Q: The target is NAD(P)H-quinone oxidoreductase subunit O from Prochlorococcus marinus.

Target sequence: MTDSIPKKPFKKGSLVFVDRENYIKSIEALASDDDLPNYVFEGPGEILSVKDEYAQVRWRRPVPDVWLKLDQLKEYTQ

Starting antibody Fv, each chain numbered sequentially: VH: QVQLVQSGAEVKKPGASVKVSCKAFGYNTTGLNIHWVRQAPGQGLEWVGWIKLSNGATNYAQKFQGRVTMTRDTSISTAYMELSRLRSDDTAVYYCARKSFWVPAFDIWGQGTMVTVSS VL: DIQMTQSPSSVSASVGDRVTIACRASESVSPPLNWYQQRPGKAPQLLIYAASTLHSGVPSRFSGSGSGTDFTLTINSLQPEDFATYYCQQTFSLPFTFGGGTKLEIK

Co-folded model of the target and the binder:
Amino acid sequence: MTDSIPKKPFKKGSLVFVDRENYIKSIEALASDDDLPNYVFEGPGEILSVKDEYAQVRWRRPVPDVWLKLDQLKEYTQ
Amino acid sequence: QVQLVQSGAEVKKPGASVKVSCKAFGYNTTGLNIHWVRQAPGQGLEWVGWIKLSNGATNYAQKFQGRVTMTRDTSISTAYMELSRLRSDDTAVYYCARKSFWVPAFDIWGQGTMVTVSS
Amino acid sequence: DIQMTQSPSSVSASVGDRVTIACRASESVSPPLNWYQQRPGKAPQLLIYAASTLHSGVPSRFSGSGSGTDFTLTINSLQPEDFATYYCQQTFSLPFTFGGGTKLEIK
Repeated sequence: MTDSIPKKPFKKGSLVFVDRENYIKSIEALASDDDLPNYVFEGPGEILSVKDEYAQVRWRRPVPDVWLKLDQLKEYTQ
Repeated sequence: QVQLVQSGAEVKKPGASVKVSCKAFGYNTTGLNIHWVRQAPGQGLEWVGWIKLSNGATNYAQKFQGRVTMTRDTSISTAYMELSRLRSDDTAVYYCARKSFWVPAFDIWGQGTMVTVSS
Repeated sequence: DIQMTQSPSSVSASVGDRVTIACRASESVSPPLNWYQQRPGKAPQLLIYAASTLHSGVPSRFSGSGSGTDFTLTINSLQPEDFATYYCQQTFSLPFTFGGGTKLEIK
């Protein structure tokens, strides 16, 4: 049983998915249209770069890359 | 593909209220988040707030808290912004706009509604 | 509230010129910094979002750069249709705020 979760740095090449619980409460979700496809919540997305509190994420779909807050992302494990 | 069409110009006296509408046309309009932005003549842009069409949730800039009310009618995909206790400095063009997940900016705007407040 | 300061407030230029417009935020807003063009009597139109991403259909002579608190819009080889007012905007935190605008005029 983990009693704490160390802060893990996401970096270029990290595989991630959107944490639905953290995302739906965020300013980004509240201020934006509701129409997100399930694959962003399932993953994987690949981090292309990190700036400040955001990562640019590429999905395995023909869709635009998107900037997401790091605290809204979880590590993708198969 | 989504279009936003606003109601026509309004002329009001100080102390009155105005209600501006913003109708969404296109595919899958029930999930839109509609923002309101105003622009006084010769001035810059000022964010007023947003309403989410799907559930009616709102957020207002503190400056407008207590005077603005945003509502929606999902059957006609329409958002409304009502501003009460109008003052002459509320004279502005009022725009509605949409922000999406993919394009985190206002990529679709209504044509604007001029609201003139004068004695 | 995050204040957005644009400079210059106006600039005169000729067709073919290269123009840069600066936007400074009172706090870090990287990367959700957007740029809009507004022609007289028209609604604003999105040019650039996330500091440097060109919106669909916007000519490649427009580019954006910057991070943190300092951002720049560059217009290369000005065209007659580019004479308008330009606004930056942050969508990092509420309330969303705009710069005061930069009016680009024909010299």

A: All structures and outcomes here come from comparing computer predictions, not from measurement.

Q: What is the net effect on binding of heavy L32Y with heavy W102F?

A: Essentially none is predicted, so the starting design remains the reference. Heavy Y32 rests against target D33, which leucine only grazed. The smaller ring at heavy 102 keeps target P37 and V63 but trades W59 and V66 for Y39 and P64. This greasy patch may accept either aromatic, or the two mutations may offset each other.

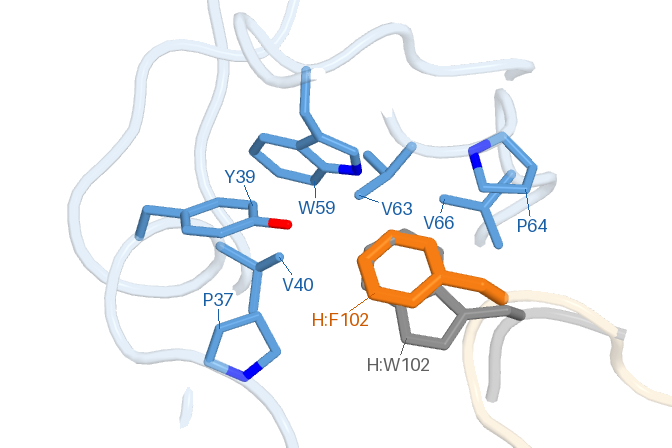
Heavy W102F beside target P37, Y39, W59 and V63, with the old side chain gray, the new one orange and target residues blue. In every panel, a dashed line is a polar contact in that particular model; the text follows the consensus of the predictions, so the two can differ.

Q: Does light P32K cost us any binding?

A: No, it gains predicted binding and becomes the reference. Lysine keeps proline's contact with target Y54 and reaches target E28 to form a salt bridge. That charge pairing plausibly helps here, though heavy W102 also spreads onto target Y39, V40 and P64.

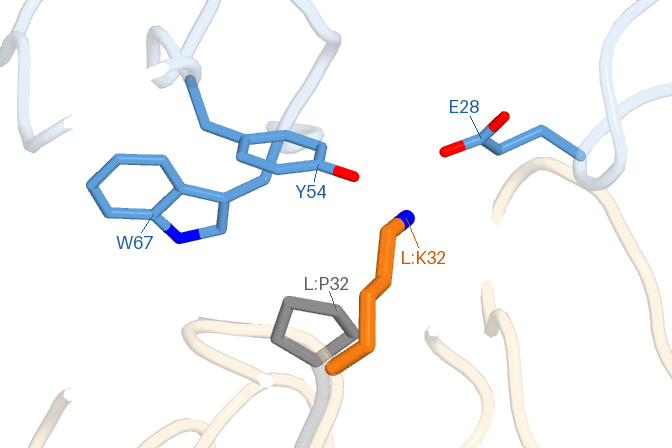
Light P32K with target E28, Y54 and W67.

Q: Does light S30N with light F96N outperform the reference?

A: No, it is predicted to underperform badly. Light N30 gains contact with target K51 and a hydrogen bond to D52, but light N96 gives up phenylalanine's hold on target I27 and A31. Losing hydrophobic cover on that helix is the likelier cause, although the mutations are not separated.

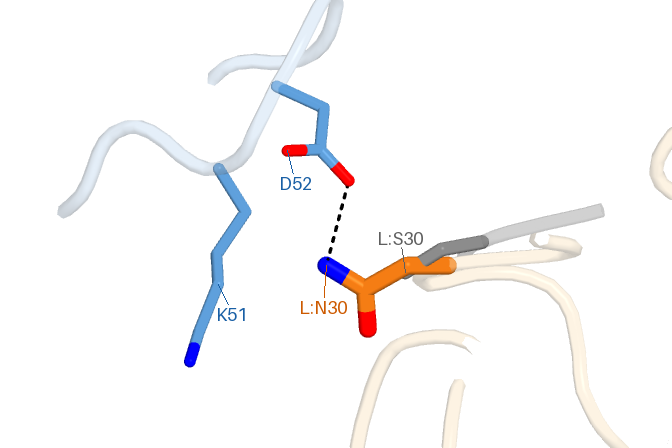
Light S30N with target K51 and D52.

Q: How does the light T91V variant bind compared with the reference?

A: About the same in the model, so it is not kept. Neither threonine nor the similarly sized valine makes a lasting target contact from this CDR-L3 position, which may be why the hydroxyl seems dispensable.

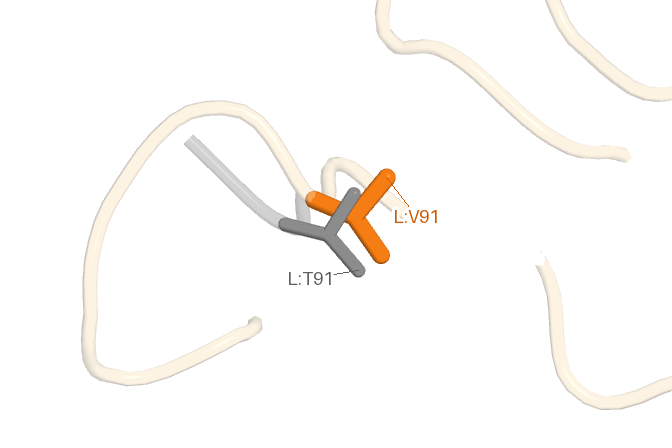
Light T91V, with no target residue near enough to draw.

Q: Does heavy W102R make this a weaker binder?

A: Yes, weaker by prediction. Tryptophan in CDR-H3 covers target P37, Y39, V40, W59, V63, P64 and V66, whereas arginine only brushes P37, Y39 and V63. A flexible, charged side chain appears to be a poor substitute for an aromatic ring on this nonpolar surface.

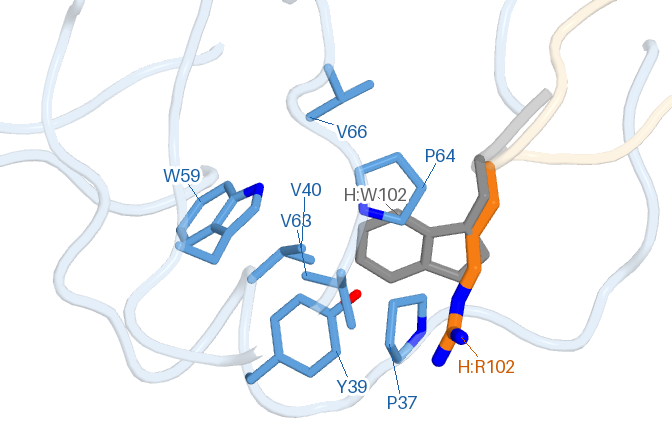
Heavy W102R with target P37, Y39, W59 and V63.

Q: Is heavy N28G with heavy S100T going to bind worse?

A: No, it is expected to bind better, and both mutations carry forward. Heavy 28 goes from no stable contact to skimming target D35. Heavy T100 settles against target D33 and makes a backbone hydrogen bond to S32, both of which serine hardly reached. The neighboring heavy F101 backbone also bonds to both. This closer fit of CDR-H3 may outweigh the lost salt bridge between heavy R98 and target D33, though neither mutation is tested alone.

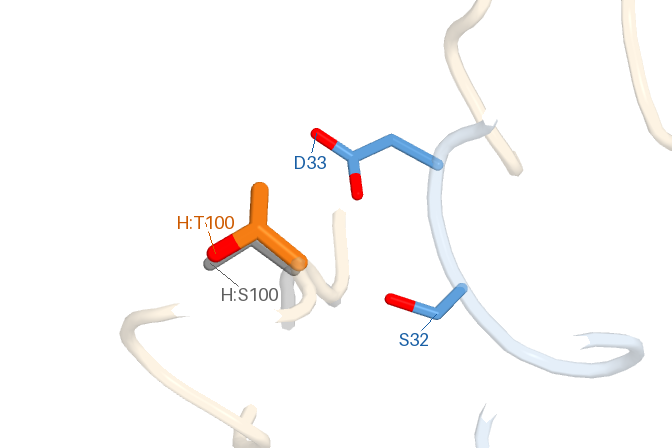
Heavy S100T with target S32 and D33.

Q: What is the net effect of heavy G28Y with light F96L?

A: A net loss in predicted binding. Heavy Y28 lies against target D35 and bonds to its backbone, but light L96 loses target I27 and A31. Leucine, like asparagine, fails to replace those contacts, suggesting that the site needs the ring's reach as well as its hydrophobicity.

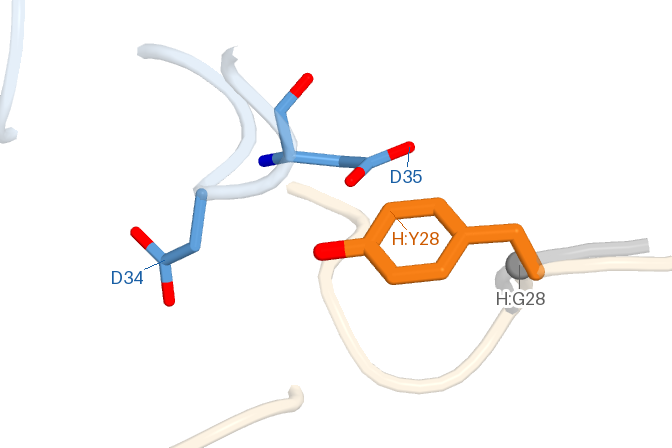
Heavy G28Y with target D34 and D35.

Q: Do heavy K52W and heavy F101I cost us anything?

A: Yes, a great deal of predicted binding. In the reference, heavy K52 bonds to the backbone of target A29, L30 and S32 and pairs with D34, while heavy F101 nestles among target Y23, L36, V40, V66 and L68. The variant cannot be placed reliably on the target, so its contacts are unknown and the loss cannot be pinned on either mutation.

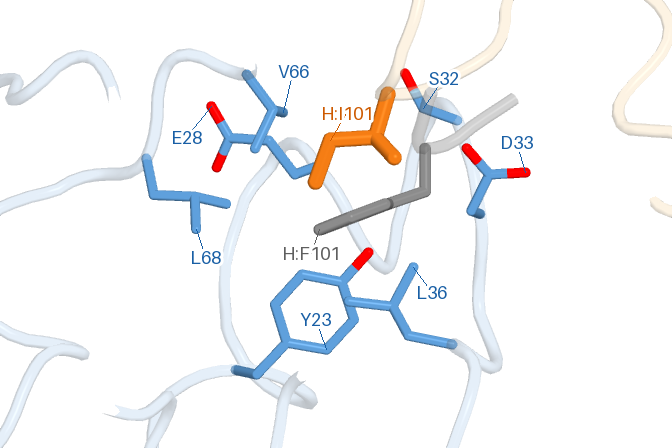
Heavy F101I with target Y23, L36, V66 and L68.

Q: Is it fair to say that heavy T100H with light P31V outperforms the reference?

A: No, it underperforms in the prediction. Histidine still touches target D33, but the backbone hydrogen bonds from heavy 100 and 101 disappear. Light V31 keeps target W67 and exchanges Y54 for K51. The bulkier histidine may unseat CDR-H3, though this pair alone cannot establish that.

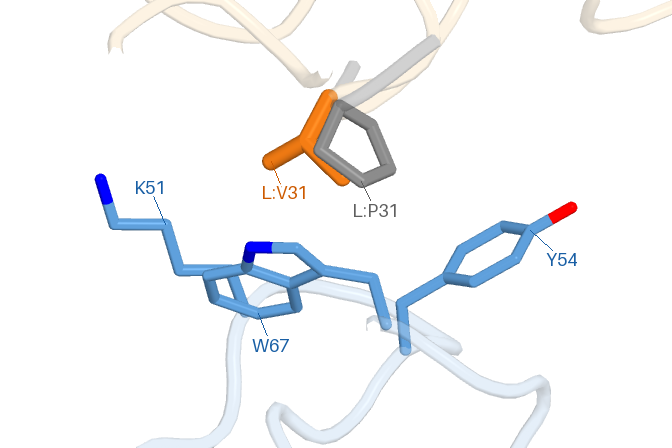
Light P31V with target K51, Y54 and W67.

Q: How does heavy L32K with light P31Q compare?

A: Its modelled binding matches the reference, which stays. Light Q31 touches target Y54 and W67 as proline did. Heavy K32, like leucine, scarcely reaches target D33, so a positive charge near this acidic loop does not guarantee a salt bridge.

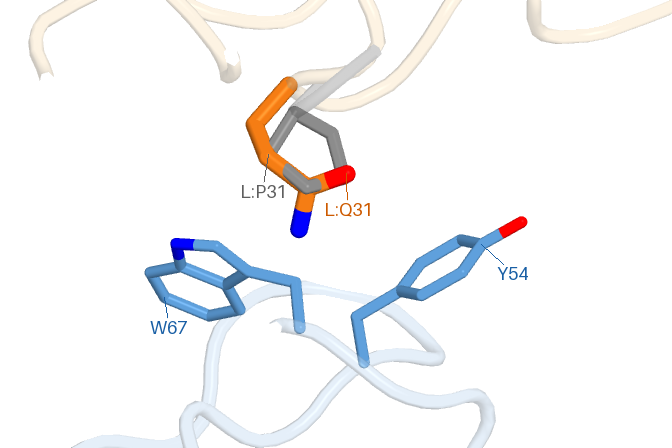
Light P31Q with target Y54 and W67.

Q: Does heavy W50V weaken the binder?

A: Yes, it is predicted to be far weaker. Tryptophan in CDR-H2 spans target L30 and A31, while valine reaches only L30. Nearby, heavy K52 loses its bond to the target L30 backbone and its salt bridge with D34. The large ring probably both covers the helix and helps position its polar neighbors.

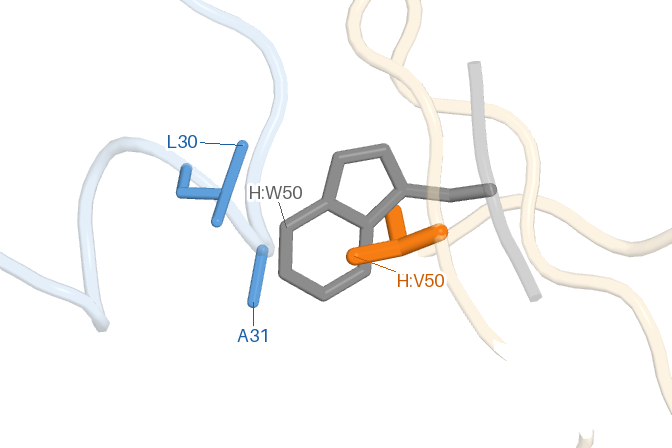
Heavy W50V with target L30 and A31.

Q: Will heavy T100N with heavy F101E bind worse?

A: Yes, far worse by computation. Both positions lose their backbone hydrogen bonds. Glutamate keeps target Y23 and L36 but leaves V40, V66 and L68, and sits against target E28. Putting a negative charge in a hydrophobic pocket beside another acid is probably costly, though asparagine may share the blame.

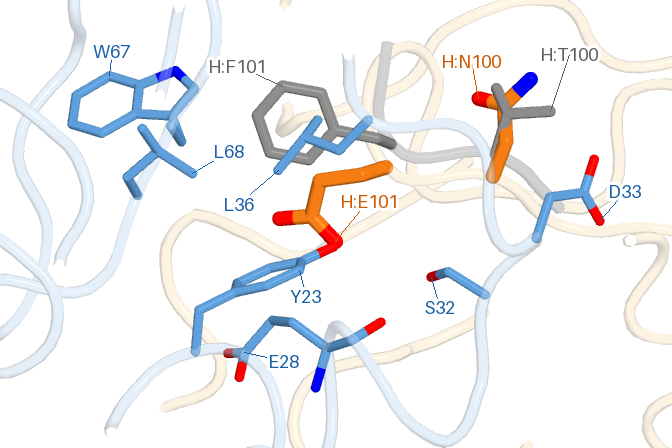
Heavy F101E and T100N with target Y23, E28, S32, D33 and L36.

Q: What is the net effect of heavy G28N with light P31V?

A: A slight predicted gain, making this the reference. The restored heavy N28 has no persistent contact. Light V31 again trades target Y54 for K51 while keeping W67, and light S30 and F92 pick up target D52 and E53, respectively. Valine's presence in an improved variant suggests that histidine was the problem in its earlier pairing.

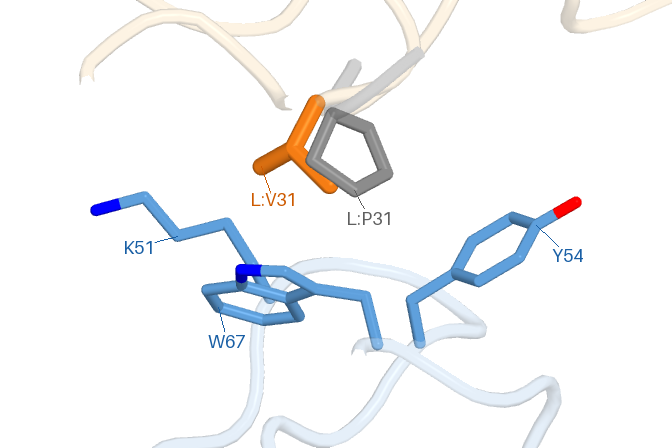
Light P31V beside target K51, Y54 and W67.

Q: Is there any cost to heavy G31S with light S93F?

A: No, predicted binding holds, and the reference is unchanged. Heavy 31 bonds to target D34 backbone to backbone, which serine does just as glycine did. Light S93 only grazed target I27, and the larger phenylalanine finds no stable partner.

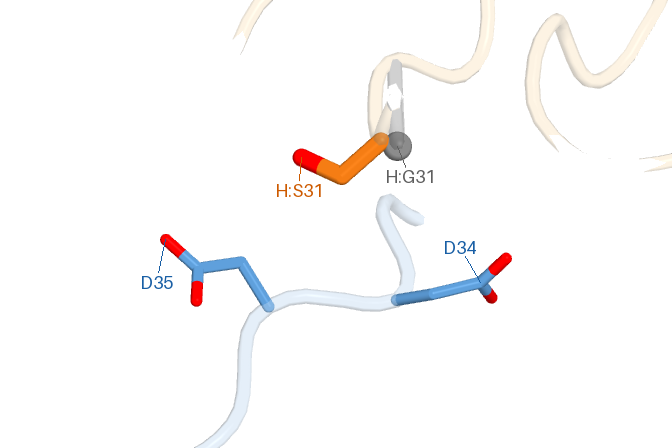
Heavy G31S with target D34 and D35.

Q: Does heavy K52A outperform the reference?

A: No, it is computed to fall short. Alanine loses lysine's contact with target L30 and its hydrogen bonds to the A29 and S32 backbone. This reference already lacks the salt bridge to target D34, so lysine's value seems to lie in reaching the backbone oxygens at the helix end.

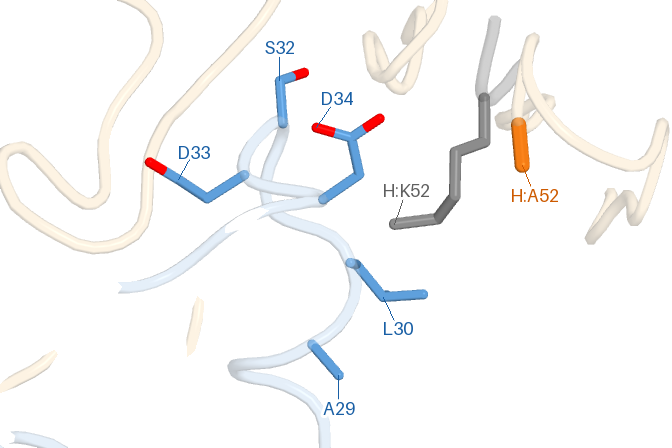
Heavy K52A with target A29, L30, S32 and D34.

Q: How does heavy N55S with light K32P bind by comparison?

A: About equally in the model, so neither is adopted. Heavy 55 has no steady partner either way, and light P32 touches target Y54 as lysine does. Lysine's bridge to target E28 is absent from this reference, which may explain why reversing a once helpful mutation now changes little.

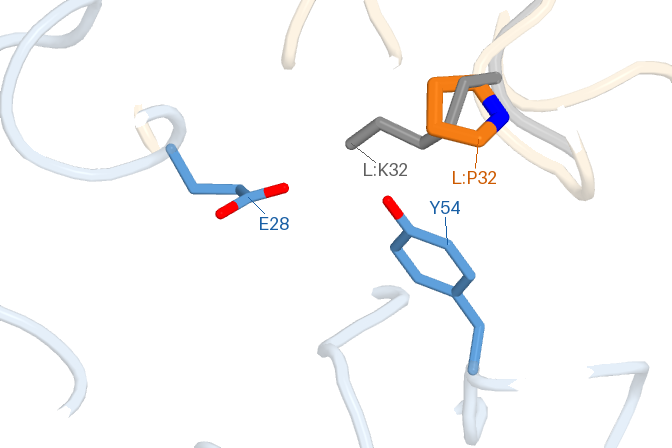
Light K32P with target E28 and Y54.

Q: Which design comes out best overall?

A: The one carrying heavy S100T, light P31V and light P32K, with heavy N28 restored. It is predicted to bind far better than the start, with a confidently modelled interface.

Final sequence: VH: QVQLVQSGAEVKKPGASVKVSCKAFGYNTTGLNIHWVRQAPGQGLEWVGWIKLSNGATNYAQKFQGRVTMTRDTSISTAYMELSRLRSDDTAVYYCARKTFWVPAFDIWGQGTMVTVSS VL: DIQMTQSPSSVSASVGDRVTIACRASESVSVKLNWYQQRPGKAPQLLIYAASTLHSGVPSRFSGSGSGTDFTLTINSLQPEDFATYYCQQTFSLPFTFGGGTKLEIK

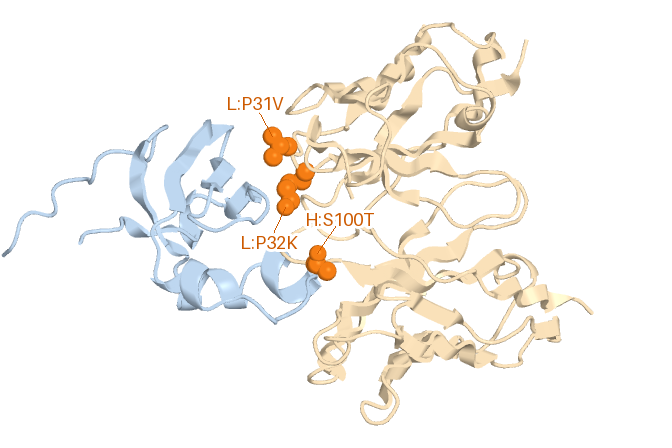
The whole final complex, with the target pale blue, the binder pale orange and side chains that differ from the start as orange spheres.

Q: What does this target want from a binder?

A: The predictions favor aromatic rings on its hydrophobic surfaces: heavy W50 and light F96 over the target helix at I27, L30 and A31, heavy F101 among target Y23, L36, V66 and L68, and tryptophan, or perhaps phenylalanine, at heavy 102 against target P37 and V63.

They also favor hydrogen bonds along target A29 to D34, with a long donor, lysine, at heavy 52 and a compact threonine at heavy 100. Valine at light 31 and lysine at light 32 appear helpful in some backgrounds only.

They argue against replacing the aromatic anchors with aliphatic, polar or charged side chains, shortening heavy K52, or crowding heavy 100. In these variants, new hydrogen bonds at the edge of the interface do not make up for a lost ring.